# Reading a nanobody interface with a SinR family protein

The target is a bacterial SinR family protein.

Target sequence: MGALLITYDLNKPGQNYEALYDKIKGLGSSWWHYLDSTWIVDTHLSPADTREQLRTVLDASDSLLILNITNDASDGWLEQDAWNWIKEHV

Starting nanobody, numbered sequentially along the chain: EVQLVESGGGVVQPGGSLRLSCAASGFTISSYNMYWYRQAAGIERELIAYILKDGSLIYVDSVKGRFTISRDNSENTMYLQMNSLRAEDTGLYYCARNNDISPSHRGHNTSEYHWGQGTLVTVSS

Backbone model:
Amino acid sequence: MGALLITYDLNKPGQNYEALYDKIKGLGSSWWHYLDSTWIVDTHLSPADTREQLRTVLDASDSLLILNITNDASDGWLEQDAWNWIKEHV
Amino acid sequence: EVQLVESGGGVVQPGGSLRLSCAASGFTISSYNMYWYRQAAGIERELIAYILKDGSLIYVDSVKGRFTISRDNSENTMYLQMNSLRAEDTGLYYCARNNDISPSHRGHNTSEYHWGQGTLVTVSS
């Protein structure tokens, strides 16, 4: 099981965030969404497979980055529940 | 009450085929993301195939080209067709439905899925 960080910039106002959120939540066994445009998902999918799945809910003007962060060190200013999830799944 | 019942497991030789079924009750199968997991002895469950509510089909690399997930909405049943079976495919196969119960939509753990009881697949010569 791995951890993928998914981050994006959406360039059009009124874009359907519900479809995007539903899609991301479905890609893995658990998910993290404590920053507006950044998710972490616990999944066996590759970054390439994840990108292909997100193609249907993003538009050509949007930016998308997916990084495998499995077992990577992290730090920052987040609430404790966000850190607890990272400790358990990353 | 949400129920998932797997069937179709059995003993098969390497190279053989099986078709697993997941009969669902208490909800409409097409309204949820649905998943197949498998579990070999002594290890944690592994997610292997997805059918998402938008109709997307996803497979992990170890089963791509050999396994096919599908659903029949009129029968409220999900299927897993398994071809070219290998010894490493031996295990207990579960179907699962997601359950997004997080109040903040911030984090979600798989222990909150609805699970079937599993069907055993044994691949041996």
């Amino acid at each position: 099981m791995g951890a993928l960080l998914i981050t994006y910039d959406l360039n059009k106002p009124g874009q359907n965030y519900e479809a995007l959120y539903d899609k991301i939540k479905g890609l893995g066994s658990s998910w993290w969404h404590y920053l507006d445009s950044t998710w972490i998902v616990d999944t066996h999918l590759s970054p390439a497979d994840t990108r292909e799945q997100l193609r249907t809910v993003l538009d050509a003007s949007d930016s998308l980055l997916i990084l495998n962060i499995t077992n990577d060190a992290s730090d920052g200013w987040l609430e404790q529940d966000a850190w607890n999830w990272i400790k358990e799944h990353v | 009450e949400v129920q998932l019942v797997e069937s179709g497991g059995g003993v098969v030789q390497p190279g053989g085929s099986l078709r697993l079924s997941c009969a669902a009750s208490g909800f409409t199968i097409s309204s949820y993301n649905m998943y197949w997991y498998r579990q070999a002895a002594g290890i944690e469950r592994e997610l292997i195939a997805y059918i998402l509510k938008d109709g997307s089909l996803i497979y992990v690399d170890s089963v791509k080209g050999r396994f096919t997930i599908s659903r029949d909405n009129s029968e409220n049943t999900m299927y897993l067709q398994m071809n070219s079976l290998r010894a490493e495919d031996t295990g207990l196969y579960y179907c699962a439905r997601n359950n997004d119960i997080s109040p903040s939509h911030r984090g979600h753990n798989t222990s909150e899925y609805h699970w079937g009881q599993g069907t055993l697949v044994t691949v041996s010569s």

Every structure and binding outcome described here is computed rather than measured.

## CDR1, CDR2 and the target helix around K23

The starting nanobody is our first reference, the design to beat. The mutation D54S replaces a CDR2 aspartate that forms a salt bridge with target K23. Binding-wise, the variant is predicted to be impaired. No reliable bound arrangement emerges, so we can only infer that a neutral serine is a poor partner for the positive lysine.

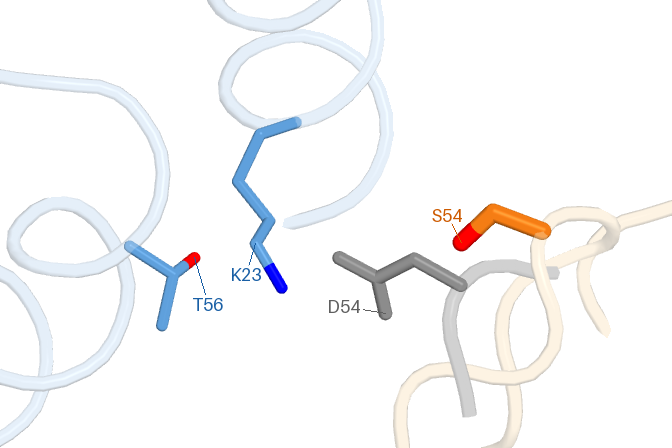
D54S near target K23 and T56, with the old side chain gray, the new one orange and target residues blue. Only one of the repeated predictions is pictured each time, with dashes for its possible hydrogen bonds; only those that persist from model to model count as bonds in the text.

S56N lengthens a nearby CDR2 side chain that hydrogen-bonds to the same target lysine. Modelled binding under S56N is impaired. The nanobody's placement is again uncertain; perhaps the longer amide cannot meet the lysine as the compact hydroxyl does.

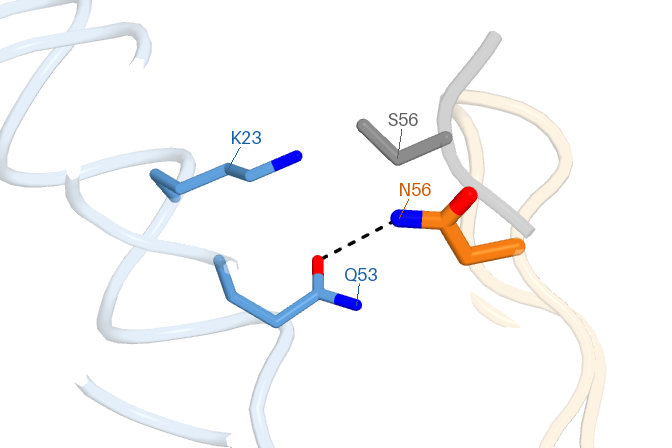
S56N with target K23 and Q53.

In CDR1, N33I replaces an asparagine that only grazes target D22 and G26. In silico, affinity declines sharply relative to the reference, and the complex cannot be modelled with confidence. Such light contacts do not explain the loss, though a branched hydrocarbon may suit these polar surroundings badly.

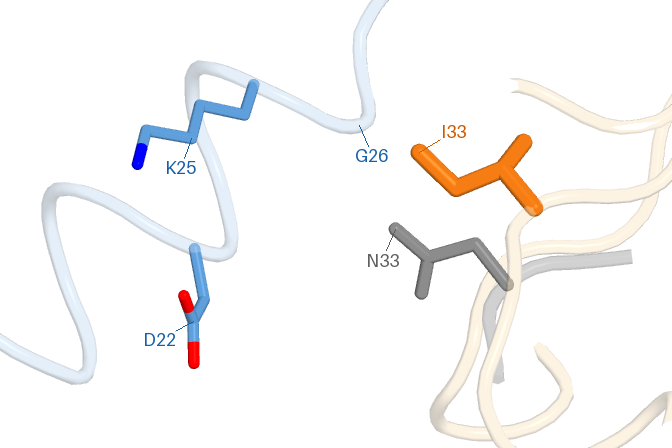
N33I with target D22, K25 and G26.

K53R keeps the positive charge of a CDR2 lysine that lies against target D22 and forms a salt bridge with it. Predicted binding improves, and this variant becomes the reference. The arginine itself holds no steady target contact in this model. Elsewhere, binder L47 meets target H44, and binder G107 and H108 gain hydrogen bonds to target H33 and Y34, respectively, while binder L52 leaves target K23. The benefit may therefore be indirect.

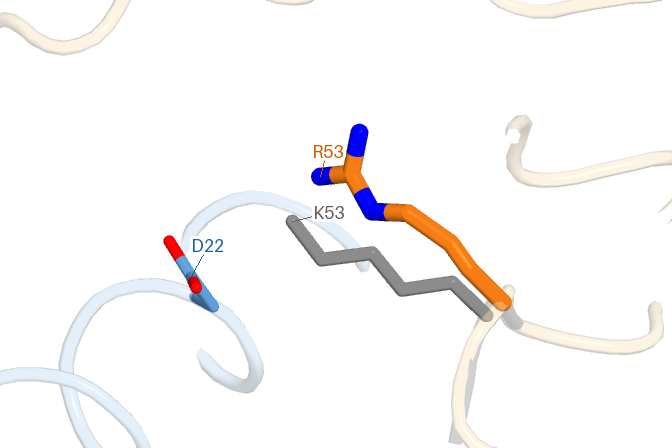
K53R with target D22.

## The target surfaces around L45 and W31

One variant pairs I58F in CDR2 with S111P in CDR3. Binder I58 rests against target L45 and Q53, while binder S111 shares a backbone hydrogen bond with target S29. Computed binding under the pair is greatly improved, and both mutations join K53R in the reference.

The phenylalanine covers target L45 and D49, whereas the proline only brushes target S29. Binder Y50 trades target L27 for Q53, and binder D61 no longer sits close to the like-charged target D49. Broader aromatic packing, less repulsion or a stiffer loop could each help, so neither mutation can take the credit alone.

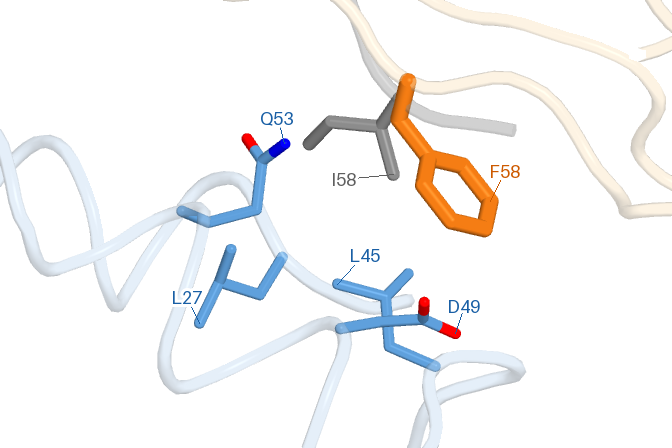
I58F with target L27, L45, D49 and Q53.

S104F changes a CDR3 serine whose backbone hydrogen-bonds to target K25. In silico, affinity improves over the reference, so S104F is carried forward too. The backbone bond survives, and the new ring settles against target W31, a likely gain from burying two aromatic surfaces. Nearby hydrogen bonds also rearrange: binder H105 exchanges target K25 for H33, while binder D100 and R106 lose their bonds to target W31 and H33, respectively.

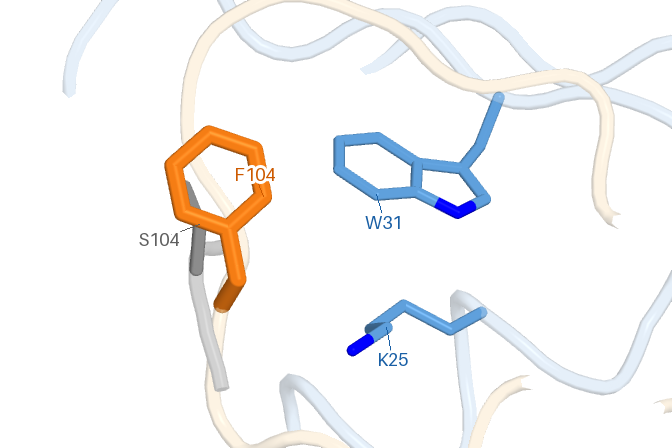
S104F with target K25 and W31.

R53S and N109Y are tested together. In the current reference, binder R53 does form a salt bridge with target D22. CDR3 residue N109 leans on target W31 and uses its backbone to bond with target S30 and W31. Binding-wise, the variant is predicted to be severely impaired.

The tyrosine keeps the asparagine's contacts, but the serine finds no stable partner. Binder D100 also loses its salt bridge to target K25, and binder H105 loses its side-chain contacts with target H33 and W39. Lost charge pairing or a crowded CDR3 could be responsible.

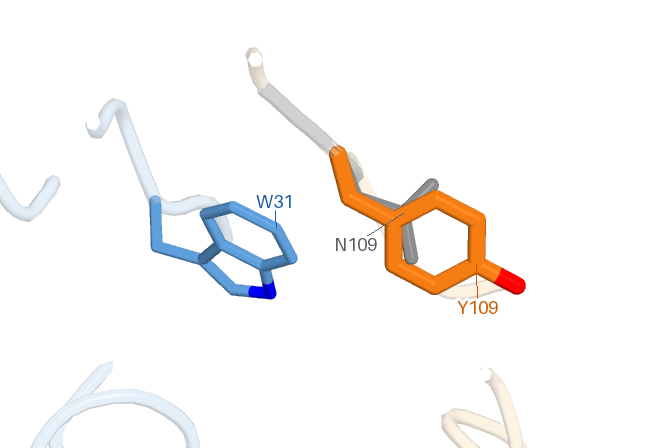
N109Y with target W31.

H105Y alters the CDR3 histidine that nestles against target Y21 and W39 and bonds to target H33 through both backbone and side chain. Binding under H105Y is expected to be impaired. The tyrosine retains target Y21 and the backbone bond, but touches target K25 instead of W39 and drops the side-chain bond. Its longer ring probably cannot put a polar atom where histidine does.

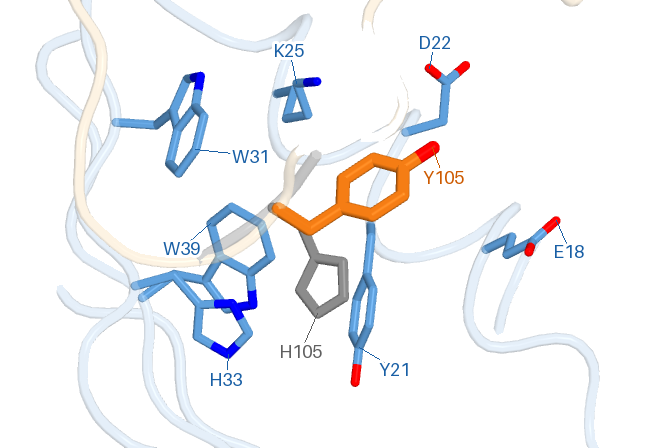
H105Y among target residues including Y21, K25, H33 and W39.

## CDR2 beside target Q53 and D22

Y50D comes with R53K, a return to the starting lysine. Binder Y50 lies against target L45 and Q53 and hydrogen-bonds to the latter; binder R53 pairs with target D22. Computed affinity falls far below the reference, and no dependable pose is found. Putting a short acid beside a leucine is a plausible cost, but lysine at position 53 also ranks below arginine in the earlier comparison, so both mutations may contribute.

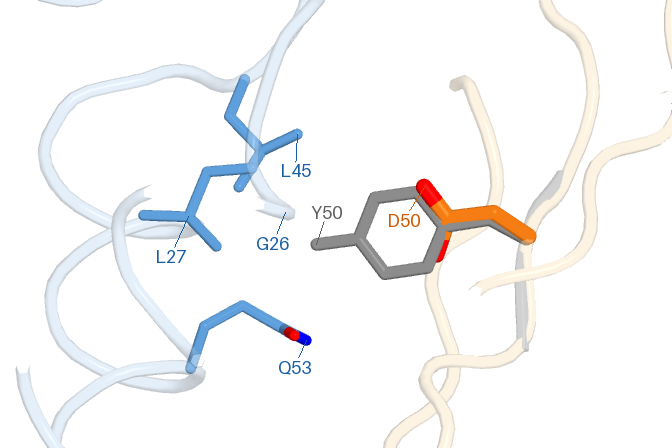
Y50D laid onto the earlier design's pose, with target G26, L27, L45 and Q53.

## CDR3 along target K25 to Y34

G107T and T110N both change CDR3. Binder G107 bonds backbone to backbone with target H33, and binder T110 touches and hydrogen-bonds to target S30. Predicted binding is heavily impaired, with no trustworthy complex to inspect. Glycine permits backbone angles that threonine resists, and asparagine may miss the bond to target S30, but this pair cannot separate those explanations.

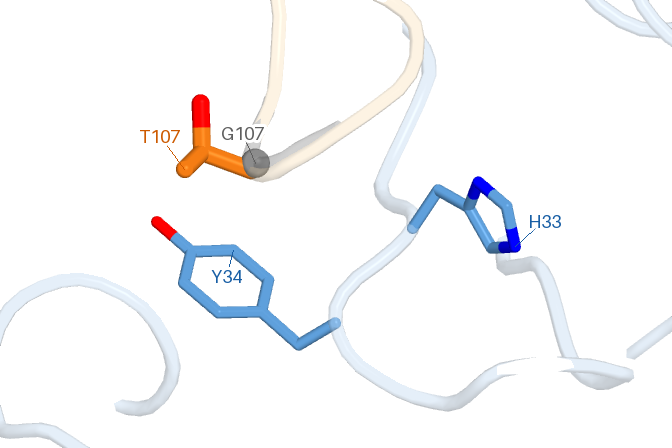
G107T with target H33 and Y34.

S102N replaces another CDR3 serine whose backbone bonds to target K25. Modelled binding under S102N is strongly impaired. That bond persists, yet binder F104 comes away from target W31. The larger side chain may disturb the loop's shape, a reminder to look beyond the mutated residue.

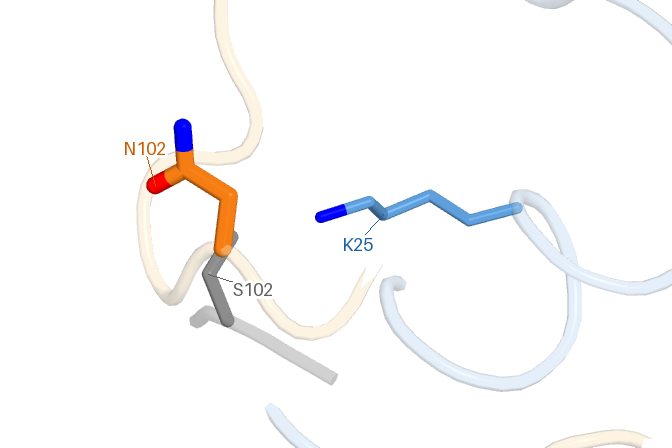
S102N with target K25.

H108P swaps out a CDR3 histidine that sits against target Y34 and W85. In silico, affinity declines steeply. Proline still touches both residues, but binder F104 again loses target W31. A likely cause is that proline's constrained backbone changes how the loop presents its other side chains.

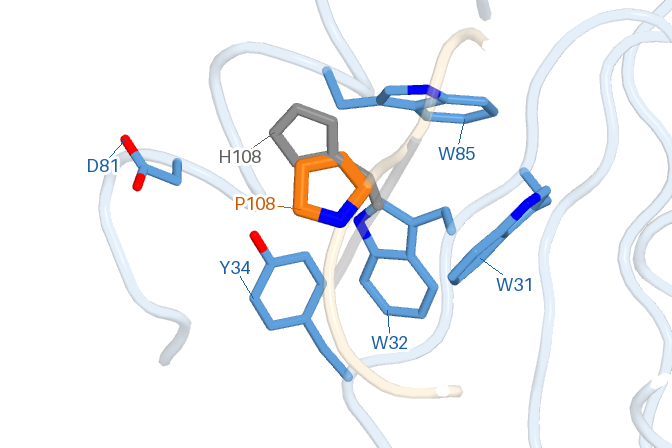
H108P among target residues including W31, Y34 and W85.

P111F replaces the CDR3 proline, which only skims target S29, S30 and W31. Binding-wise, the variant is predicted to be much worse. Phenylalanine contacts target G28 and S29 and restores the backbone bond to the latter. However, binder F104 leaves target W31, binder H105 loses a bond to target H33, and binder L52 leaves target G26. Proline may matter for loop shape, and new contacts, here and elsewhere, apparently fail to compensate.

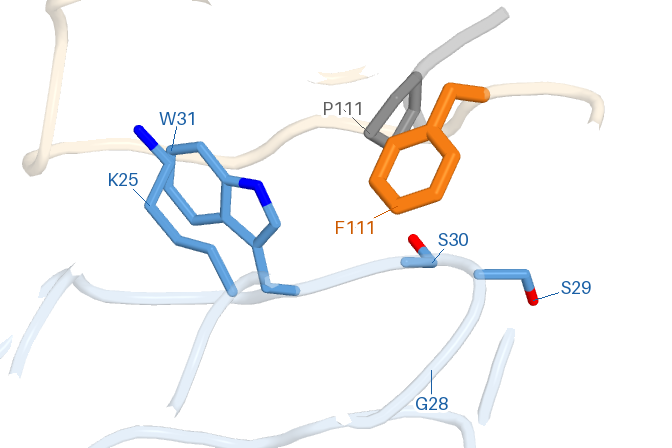
P111F with target K25, G28, S29, S30 and W31.

## Polar contacts in CDR2 and CDR3

F58Y is combined with H105W. Binder F58 covers target L45 and D49, while binder H105 meets target Y21, W39 and H33. Computed binding under this pair is impaired. Both new rings keep their packing partners, and the tyrosine adds a hydrogen bond to target D49. The tryptophan, however, lacks the side-chain bond to target H33, and binder Y50 slips off target L45; either loss could matter.

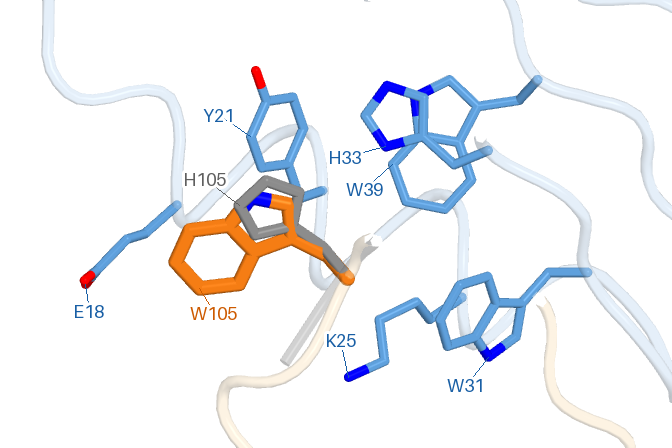
H105W among target residues including Y21, H33 and W39.

Now take F58Y alone, which adds a hydroxyl to the ring lying on target L45 and D49. In silico, its affinity is on par with the reference, which stays unchanged. The bond to target D49 forms again, perhaps only repaying the cost of displacing water. This points to H105W as the likely liability in the preceding pair.

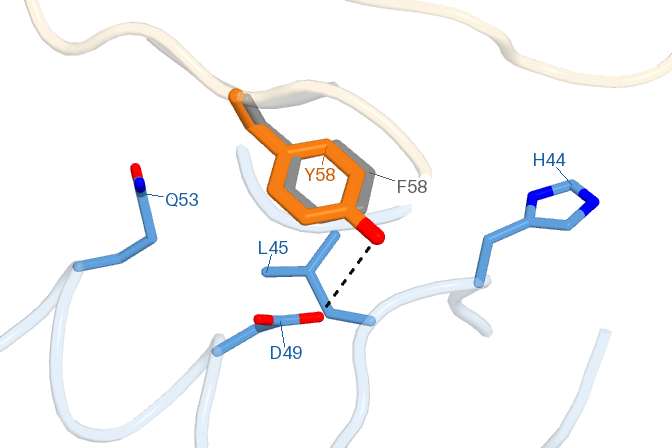
F58Y with target H44, L45, D49 and Q53.

D54N removes the charge, but keeps roughly the shape, of the CDR2 aspartate paired with target K23. Binding-wise, the variant is predicted to be severely impaired, and its position on the target is unresolved. Since serine and asparagine both fall short here, the negative charge is probably what counts.

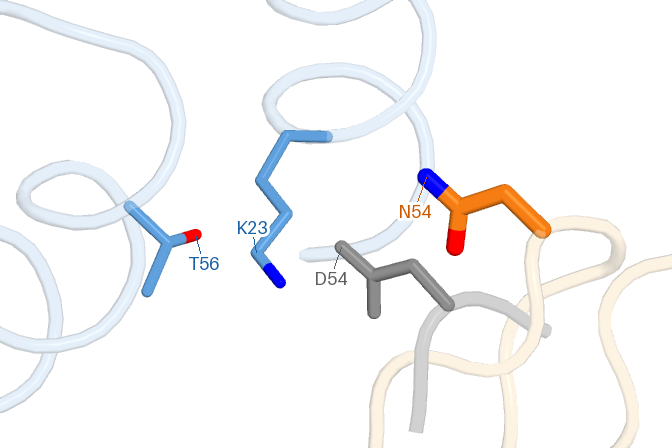
D54N with target K23 and T56.

H105P replaces the CDR3 histidine that contacts target Y21 and W39 and bonds to target H33. Modelled binding under H105P is greatly impaired. Proline still touches target Y21 and W39, but the bonds to target H33 vanish and binder F104 leaves target W31. Proline has neither a backbone NH nor a polar side chain, and packing alone seems insufficient here.

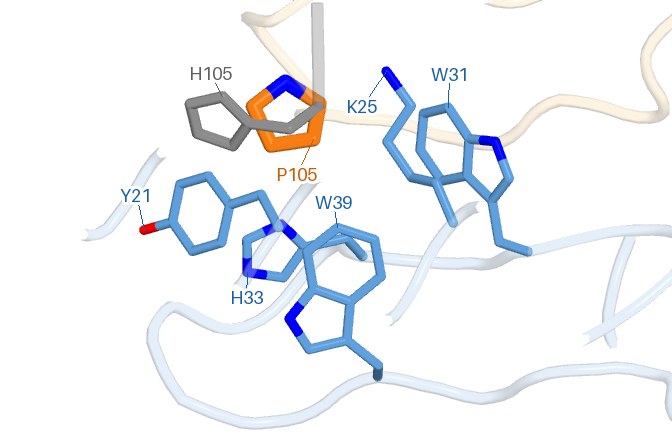
H105P among target residues including Y21, W31, H33 and W39.

## The interface as a whole

The best design carries K53R, I58F, S104F and S111P. It has a confidently modelled interface and is predicted to bind far better than the start.

Final sequence: EVQLVESGGGVVQPGGSLRLSCAASGFTISSYNMYWYRQAAGIERELIAYILRDGSLFYVDSVKGRFTISRDNSENTMYLQMNSLRAEDTGLYYCARNNDISPFHRGHNTPEYHWGQGTLVTVSS

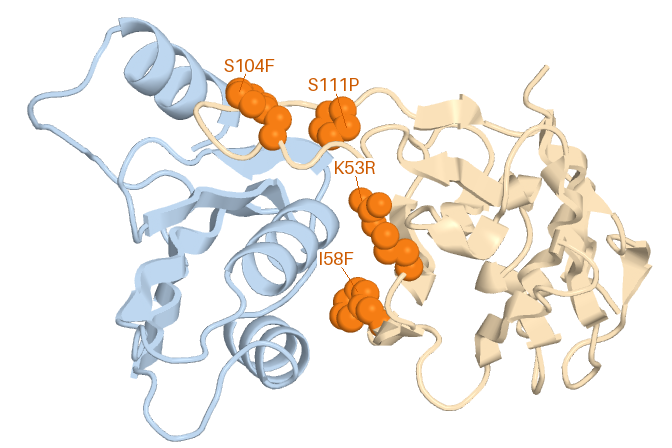
The final complex, with the target pale blue, the binder pale orange and side chains that differ from the start as orange spheres.

In CDR2, the predictions favor charge matching against the target helix: aspartate at binder position 54 and a small hydroxyl at 56 for target K23, and arginine at 53 near target D22. They also favor aromatic rings at binder positions 50 and 58 over target L45, D49 and Q53, although that evidence comes from paired mutations. Phenylalanine and tyrosine serve about equally at 58.

In CDR3, they favor phenylalanine at 104 against target W31, and histidine at 105, the only residue tried there that both packs against target Y21 and W39 and bonds to target H33 through its side chain. The preferred loop also keeps binder S102, G107, H108, N109, T110 and P111, with backbone hydrogen bonds to target K25, S30, W31 and H33.

The predictions argue against neutralizing binder D54, placing isoleucine at 33 or introducing proline at 105 or 108. They also disfavor CDR3 changes that pull binder F104 away from target W31, even when the mutated residue keeps or adds contacts of its own.